# Side-chain swaps in an antibody Fv against an HPt domain protein

The target is an HPt domain-containing protein from Monoglobus pectinilyticus: MTIIEFWDELGIDKDEVSARFVGNMDLAAKCTMKYIDDNTFNELQTAMAEQNYSGIEIAAHTLKGVAGNLGFSEIQKIGQRMVDNVRANIYDSLDEDFEKLKIEQKKVCELAKQL

The starting Fv: VH: EVQLQESGPSLVKPSQTLSLTCSVTGDEMYQHLPSWIRKFPGNKLEYMGYIGPLDMYYYHPSLKSRISITRDTSKNQHYLQLSSVTTEDTATYYCANLASSYWGEGTLVTVSA VL: DIVLTQSPATLSVTPGDSVSLSCRASQSVEDYLHWYQQKSHESPRLLIKYVPTLLSGIPSRFSGSGSGTDFTLSINSVETEDFGMYFCQQIHEETFTFGGGTKLEIK

A model of the two together, with the target as the first chain:
Amino acid sequence: MTIIEFWDELGIDKDEVSARFVGNMDLAAKCTMKYIDDNTFNELQTAMAEQNYSGIEIAAHTLKGVAGNLGFSEIQKIGQRMVDNVRANIYDSLDEDFEKLKIEQKKVCELAKQL
Amino acid sequence: EVQLQESGPSLVKPSQTLSLTCSVTGDEMYQHLPSWIRKFPGNKLEYMGYIGPLDMYYYHPSLKSRISITRDTSKNQHYLQLSSVTTEDTATYYCANLASSYWGEGTLVTVSA
Amino acid sequence: DIVLTQSPATLSVTPGDSVSLSCRASQSVEDYLHWYQQKSHESPRLLIKYVPTLLSGIPSRFSGSGSGTDFTLSINSVETEDFGMYFCQQIHEETFTFGGGTKLEIK
């Protein structure tokens, strides 16, 4: 599976992401594969389990940034919402958002293994 | 509208470390892959390097042992450190995105005893 | 490293003239070549990305042509605001090498 096929399968704006990497498809693919092993999602999961709201903000902020760079717009959107809510001291929706985030994370990582 | 602004010292002594900050406004950090370019006296441009997602990076081979590009996404900032500077490092330093479609105003750094 | 050689180093023209600026690569960069304009006291401005694509907002009097090793930036009927430096940049390899530049100046 090529990085272009990967973007198409996920409905990613390939023109925007490709331009961000200056058309360097190898770099884009390597960064996408490296995302599978990135520890940020596990850090978020730990912070959620501990109800460590400062840790949730830090991990979600990092995750949305990396996901945004790679074109994972749904992960970026959920991560941003979690950050915004923690900053506003709104915790009621964090569990629901995290469950949605787990679904998106699994989808992206399973497909990225085919690169 | 995306804006980039360099900040840091305008004069650095030989053998010291040059440290510059780029502040980004009007763009989400996820759309900006940090890079640095410099322009020498005589109008020569040199692409110094970039930092991508997950600490993937590129540094120009001539700078590889002396350069560090880092970022703080919580502040929308990225940084250049260039160690062991000489007078040959005197240049105008620009921060930019990887695609070089957004450039800062540039900051002149003079390396002089 | 890919070396980009721009010629001429200086081009003196009268407003209204049409000009061509050359960029030659030491090895093929396909169409992965950018063109920049830099006026005095300004940052470089991207004119053309991936020759021949003209960026939105750049006047249509600018055009890029070529592929492989030989590239040309053309300015049809030079205007007074066009004077300044012009650089090519290859983006085929991660070195992202710039050419030495061409100075477009008033005759």

The site is mostly helical. Target R20, F21 and the V22–N24 loop lie along one side, and L27, K30, C31, K34, Y35, D38, V66, N69 and L70 continue the surface. HC and LC mark the binder's heavy and light chains, each numbered sequentially; residues without a prefix are the target's.

Every structure and binding outcome here is predicted from modeled complexes, not measured. Each mutant is compared with the parent sequence, the best design up to that point.

## HC Q31E/L54M/L98N

Predicted affinity falls with HC Q31E/L54M/L98N. The complex cannot be modeled reliably, so only the old contacts are available. HC L54, in CDR-H2, lies against K34, Y35, D38 and V66, and HC L98, in CDR-H3, covers F21 and V22. A polar asparagine plausibly suits that greasy pair poorly, though any of the swaps could be responsible.

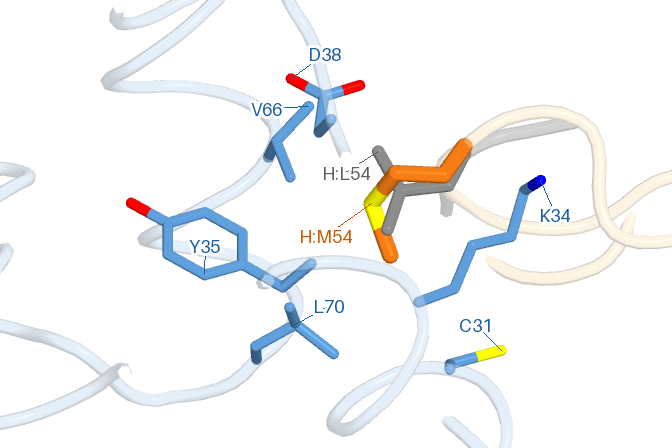
HC L54M near C31, K34, Y35 and V66, with the old side chain gray, the new one orange and target residues blue. Each close-up shows one of several predicted models, with close polar atoms joined by dashes; the discussion ignores those that don't recur across predictions.

## HC M29Q/L33F

HC M29Q/L33F, both in CDR-H1, leaves predicted affinity essentially unchanged. HC 29 makes no lasting contact in either form. Phenylalanine at HC 33 keeps F21 but gives up R20, and small gains and losses nearby may cancel. The parent sequence stays.

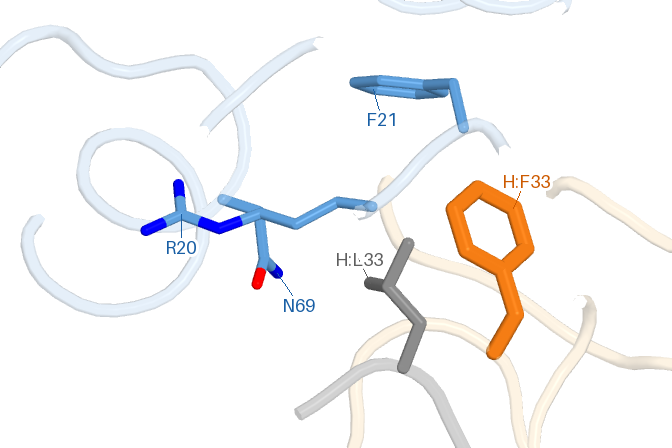
HC L33F beside R20, F21 and N69.

## HC L33F/G52L

HC L33F/G52L is predicted to boost binding greatly and becomes the parent sequence. In CDR-H2, leucine reaches F21 and L27, which the glycine left untouched, and HC F33 now spans R20, F21 and N69. Since HC L33F brought no net gain in the previous mutant, I suspect the added hydrophobic contact at HC 52 matters, perhaps together with the ring.

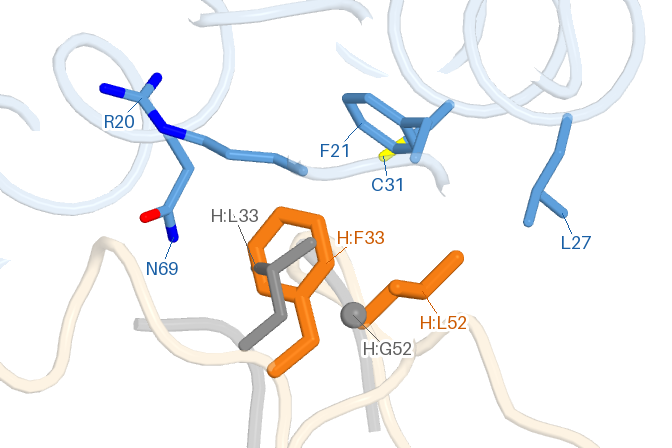
HC L33F/G52L with R20, F21, L27 and N69.

## HC L54D, LC E93F

Pairing HC L54D with LC E93F sends predicted affinity sharply down. No trustworthy arrangement of the complex emerges. LC E93, in CDR-L3, only grazes N24, so the likelier culprit is the aspartate, which puts a charge against C31, Y35 and V66 and near the acidic D38.

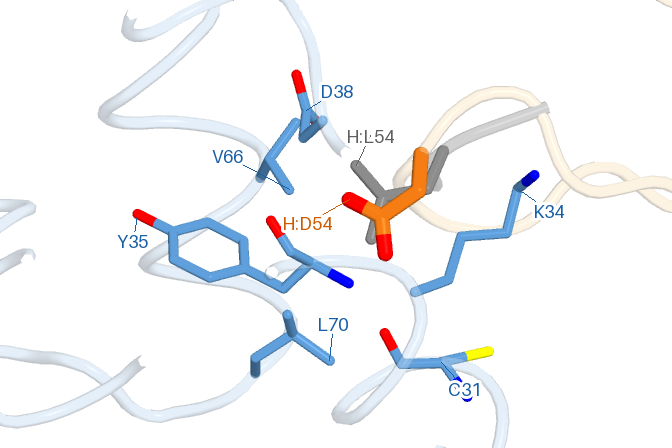
HC L54D among C31, K34, Y35, D38 and V66.

## HC Y30M/L98R

HC Y30M/L98R is predicted to diminish binding severely. HC 30, in CDR-H1, loses G68 and a hydrogen bond to Q76, making a backbone hydrogen bond to N69 instead. HC R98 still touches V22 but trades leucine's nonpolar contact with F21 for a bond to its backbone. That bond may not repay the cost of bringing a charge into a hydrophobic patch.

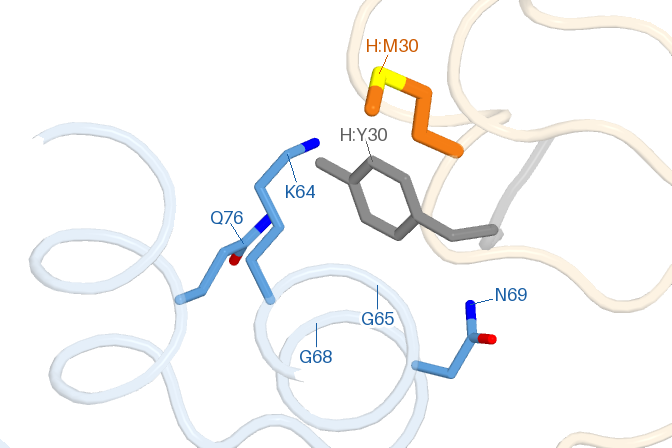
HC Y30M near G68, N69 and Q76.

## HC F33I, LC F96Y

Predicted affinity falls steeply for HC F33I with LC F96Y. Isoleucine holds R20 and F21 but falls short of N69, while the CDR-L3 tyrosine makes only glancing contact with V22, which the phenylalanine sat against. Both swaps loosen the fit, and either could account for the drop.

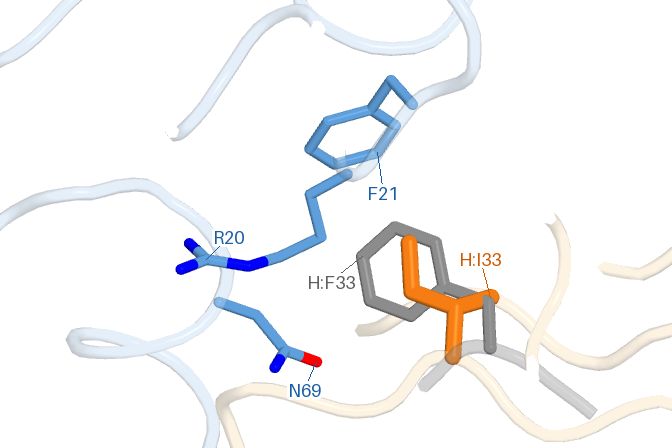
HC F33I beside R20, F21 and N69.

## HC L98I, LC E94D

With HC L98I and LC E94D, predicted affinity holds about level, and neither swap is kept. Isoleucine retains V22 but lets go of F21, and the shorter CDR-L3 aspartate loses the salt bridge to K30. Apparently neither contact is essential here.

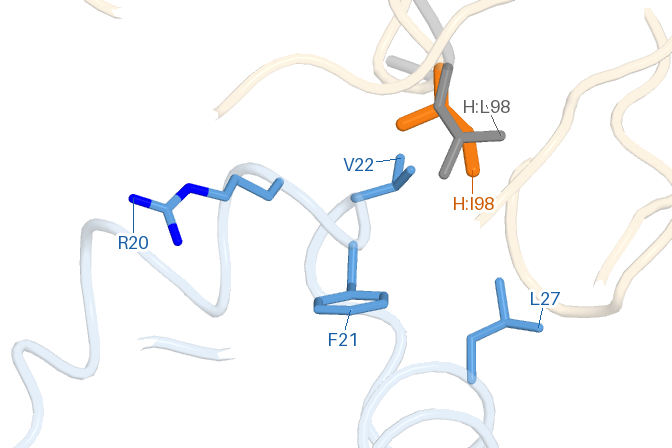
HC L98I near F21 and V22.

## HC F33Y, LC Y50D

A large fall in predicted affinity follows HC F33Y with LC Y50D. HC Y33 keeps only N69, perhaps because its hydroxyl is hard to accommodate near F21. In CDR-L2, LC Y50 lies on V22 and G23 and hydrogen-bonds to their backbone, whereas aspartate scarcely reaches them. The grip on the whole R20–G23 stretch loosens.

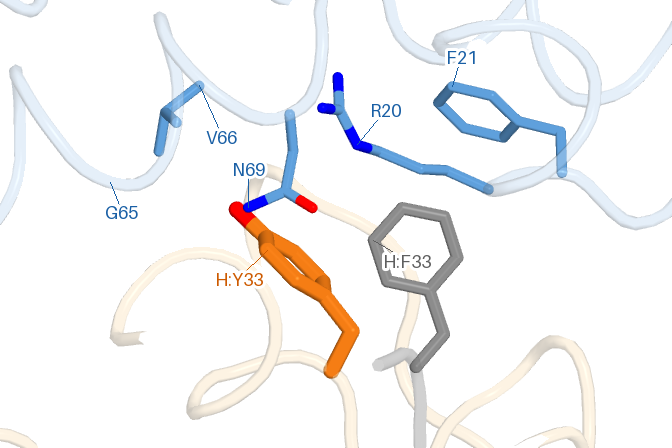
HC F33Y with R20, F21, V66 and N69.

## HC Y30F/Y50R

HC Y30F/Y50R is predicted to diminish binding greatly. The models leave the placement uncertain, so there are no new contacts to read. Phenylalanine cannot make the hydrogen bond to Q76, and arginine brings charge to a CDR-H2 position bordering L27, but the two effects cannot be separated.

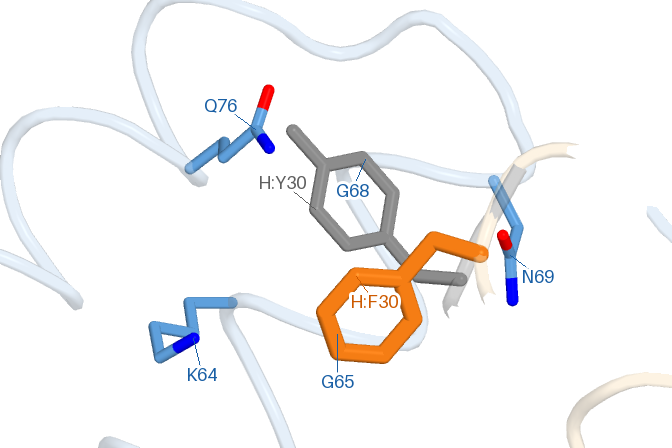
HC Y30F near G68, N69 and Q76.

## HC F33L, LC E93A

Reverting HC F33L alongside LC E93A makes predicted affinity fall a long way. Leucine touches R20 and F21 but loses N69. LC 93 gives up only a faint contact with N24, which suggests that HC L52 needs the neighboring phenylalanine to deliver its benefit.

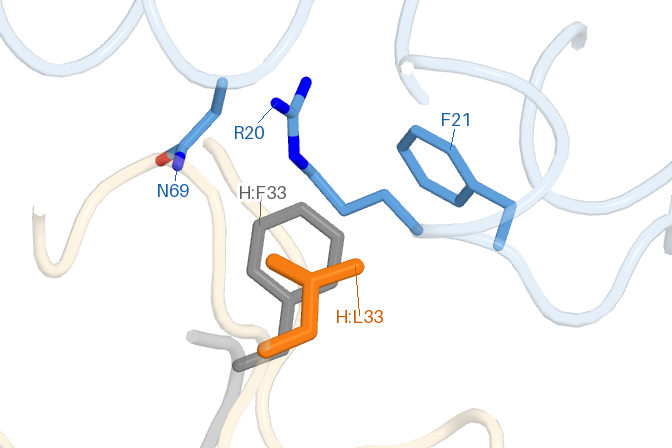
HC F33L beside R20, F21 and N69.

## HC L54F/L98F, LC Y50M

The mutant carrying HC L54F/L98F and LC Y50M has lower predicted affinity. Both rings extend their reach, HC F54 to L70 and HC F98 to L27. However, LC M50 loses V22 and the backbone hydrogen bonds, and HC L52 comes off F21. Those losses may outweigh the added surface.

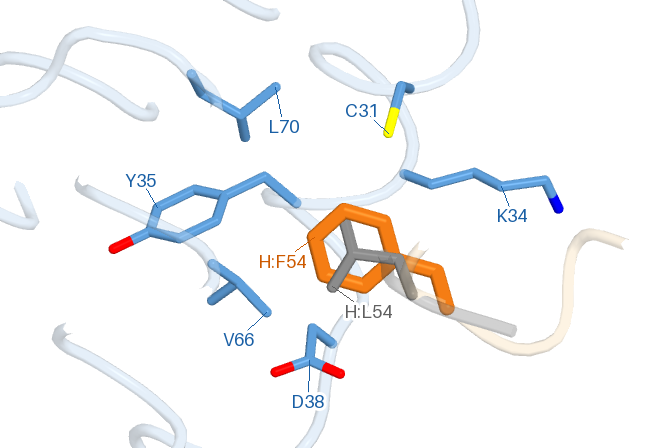
HC L54F with C31, Y35, V66 and L70.

## HC H32Y, LC Y32A

Predicted affinity rises with HC H32Y and LC Y32A, and both swaps enter the parent sequence. HC 32, in CDR-H1, has no persistent target contact before or after, and LC 32, in CDR-L1, merely stops brushing G23. The contacts do not explain the gain.

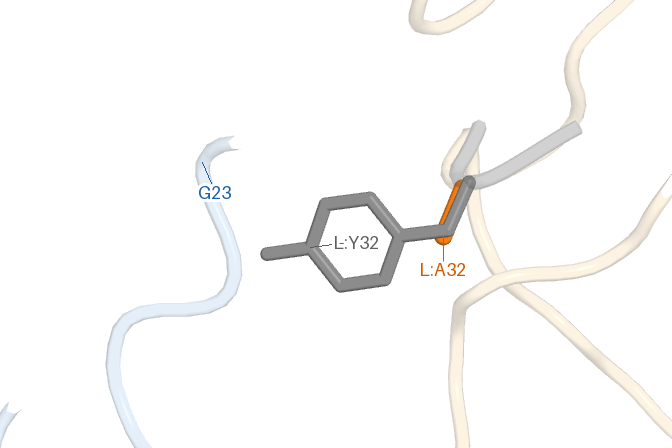
LC Y32A near G23.

## HC Y30A/L54F/S100L

HC Y30A/L54F/S100L is predicted to boost binding, and all three carry forward. HC F54 keeps the leucine's partners and adds C31 and L70, plausibly filling this partly hydrophobic surface better, this time with HC L98 and LC Y50 intact. HC A30 sheds the tyrosine's side-chain contacts but preserves the backbone hydrogen bond to N69, so losing that tyrosine need not have caused the earlier declines. HC 100, in CDR-H3, stays clear of the target. No single swap can take the credit.

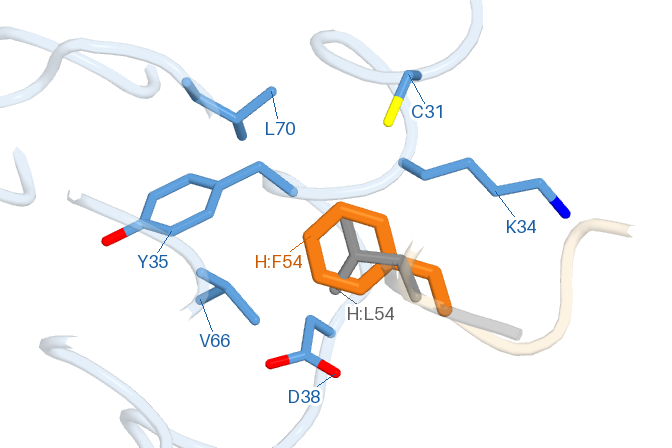
HC L54F against C31, K34, Y35, V66 and L70.

## HC Y50H/L52Y

HC Y50H/L52Y brings a steep fall in predicted affinity. Histidine loses L27, and HC Y52 keeps F21 and L27 but not C31. HC Y58 and HC A99 also lose their contacts, as though the bulkier residue at HC 52 unsettles its surroundings.

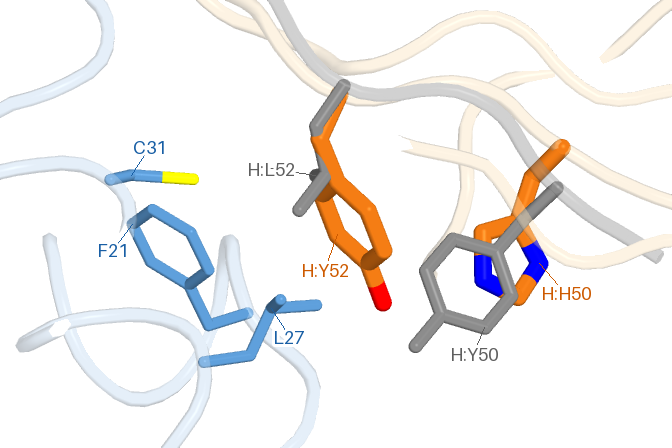
HC Y50H/L52Y with F21, L27 and C31.

## HC L52I, LC E93D

Together, HC L52I and LC E93D are predicted to diminish binding sharply. LC 93 skims N24 as before, but isoleucine loses F21. HC Y50 and HC Y58 also leave L27, and the K30 salt bridge breaks. Isoleucine is as hydrophobic as leucine but branches nearer the backbone, so I infer that shape matters at HC 52.

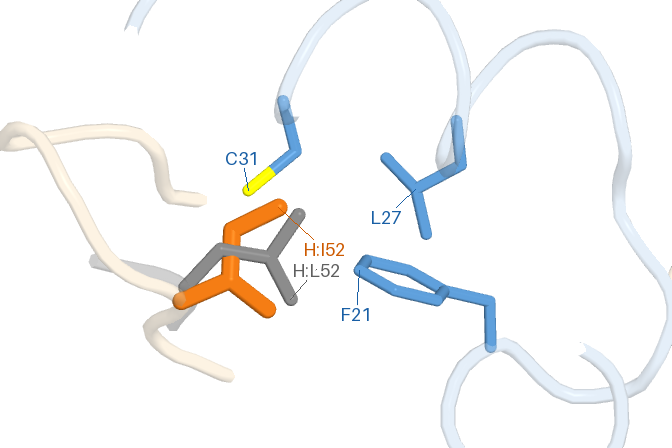
HC L52I with F21, L27 and C31.

## HC F33Y/Y50N

Predicted affinity falls far with HC F33Y/Y50N. The Fv settles differently on the target. HC Y33 again loses R20 and F21, HC N50 leaves L27, and HC A30 loses its bond to N69. The repeated pattern points to the hydroxyl at HC 33, although it is never tested alone.

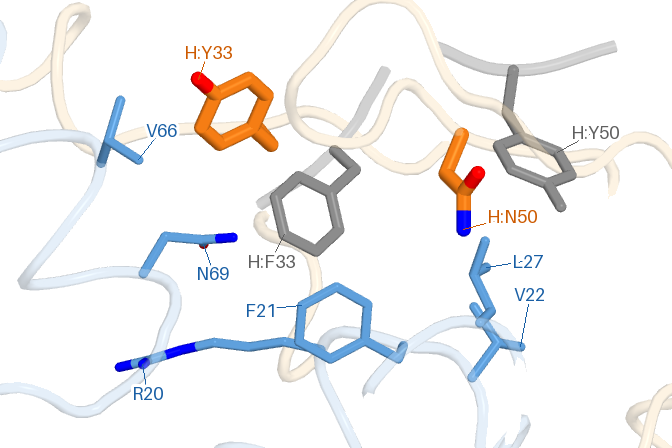
HC F33Y/Y50N with R20, F21, L27 and N69.

## The final design

The best design carries HC Y30A/H32Y/L33F/G52L/L54F/S100L and LC Y32A. Its interface is modeled with confidence, and its predicted affinity is far above that of the starting Fv.

Its sequence: VH: EVQLQESGPSLVKPSQTLSLTCSVTGDEMAQYFPSWIRKFPGNKLEYMGYILPFDMYYYHPSLKSRISITRDTSKNQHYLQLSSVTTEDTATYYCANLALSYWGEGTLVTVSA VL: DIVLTQSPATLSVTPGDSVSLSCRASQSVEDALHWYQQKSHESPRLLIKYVPTLLSGIPSRFSGSGSGTDFTLSINSVETEDFGMYFCQQIHEETFTFGGGTKLEIK

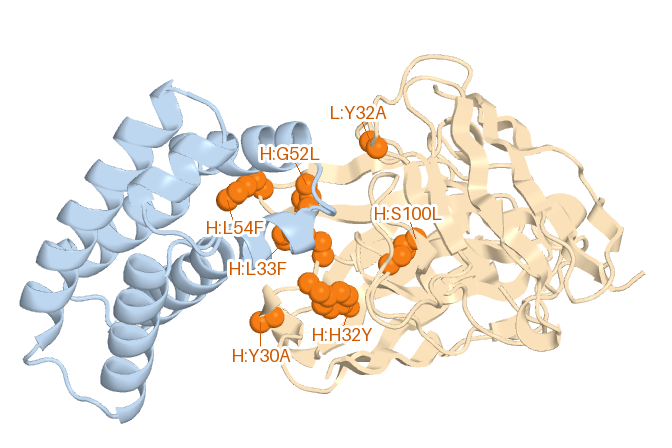
The final complex, with the target pale blue, the binder pale orange and side chains that differ from the start as orange spheres.

## What this target wants

The predictions favor closely fitted hydrophobic side chains, though every inference comes from swaps made in groups. At the center they favor phenylalanine at HC 33, spanning R20, F21 and N69, together with leucine at HC 52, covering F21, L27 and C31. HC 54 suits leucine or phenylalanine against Y35 and V66, and HC 98 suits leucine or isoleucine against V22.

Around that core, they favor keeping HC Y50 on L27, LC F96 on V22, and LC Y50 bonded to the V22–G23 backbone. HC 30 can be small, reaching N69 through its backbone, and the salt bridge from LC E94 to K30 appears dispensable.

The predictions disfavor charged or polar residues at HC 54 and HC 98. They also warn against seemingly conservative swaps in the core: tyrosine, leucine or isoleucine at HC 33, and isoleucine or tyrosine at HC 52.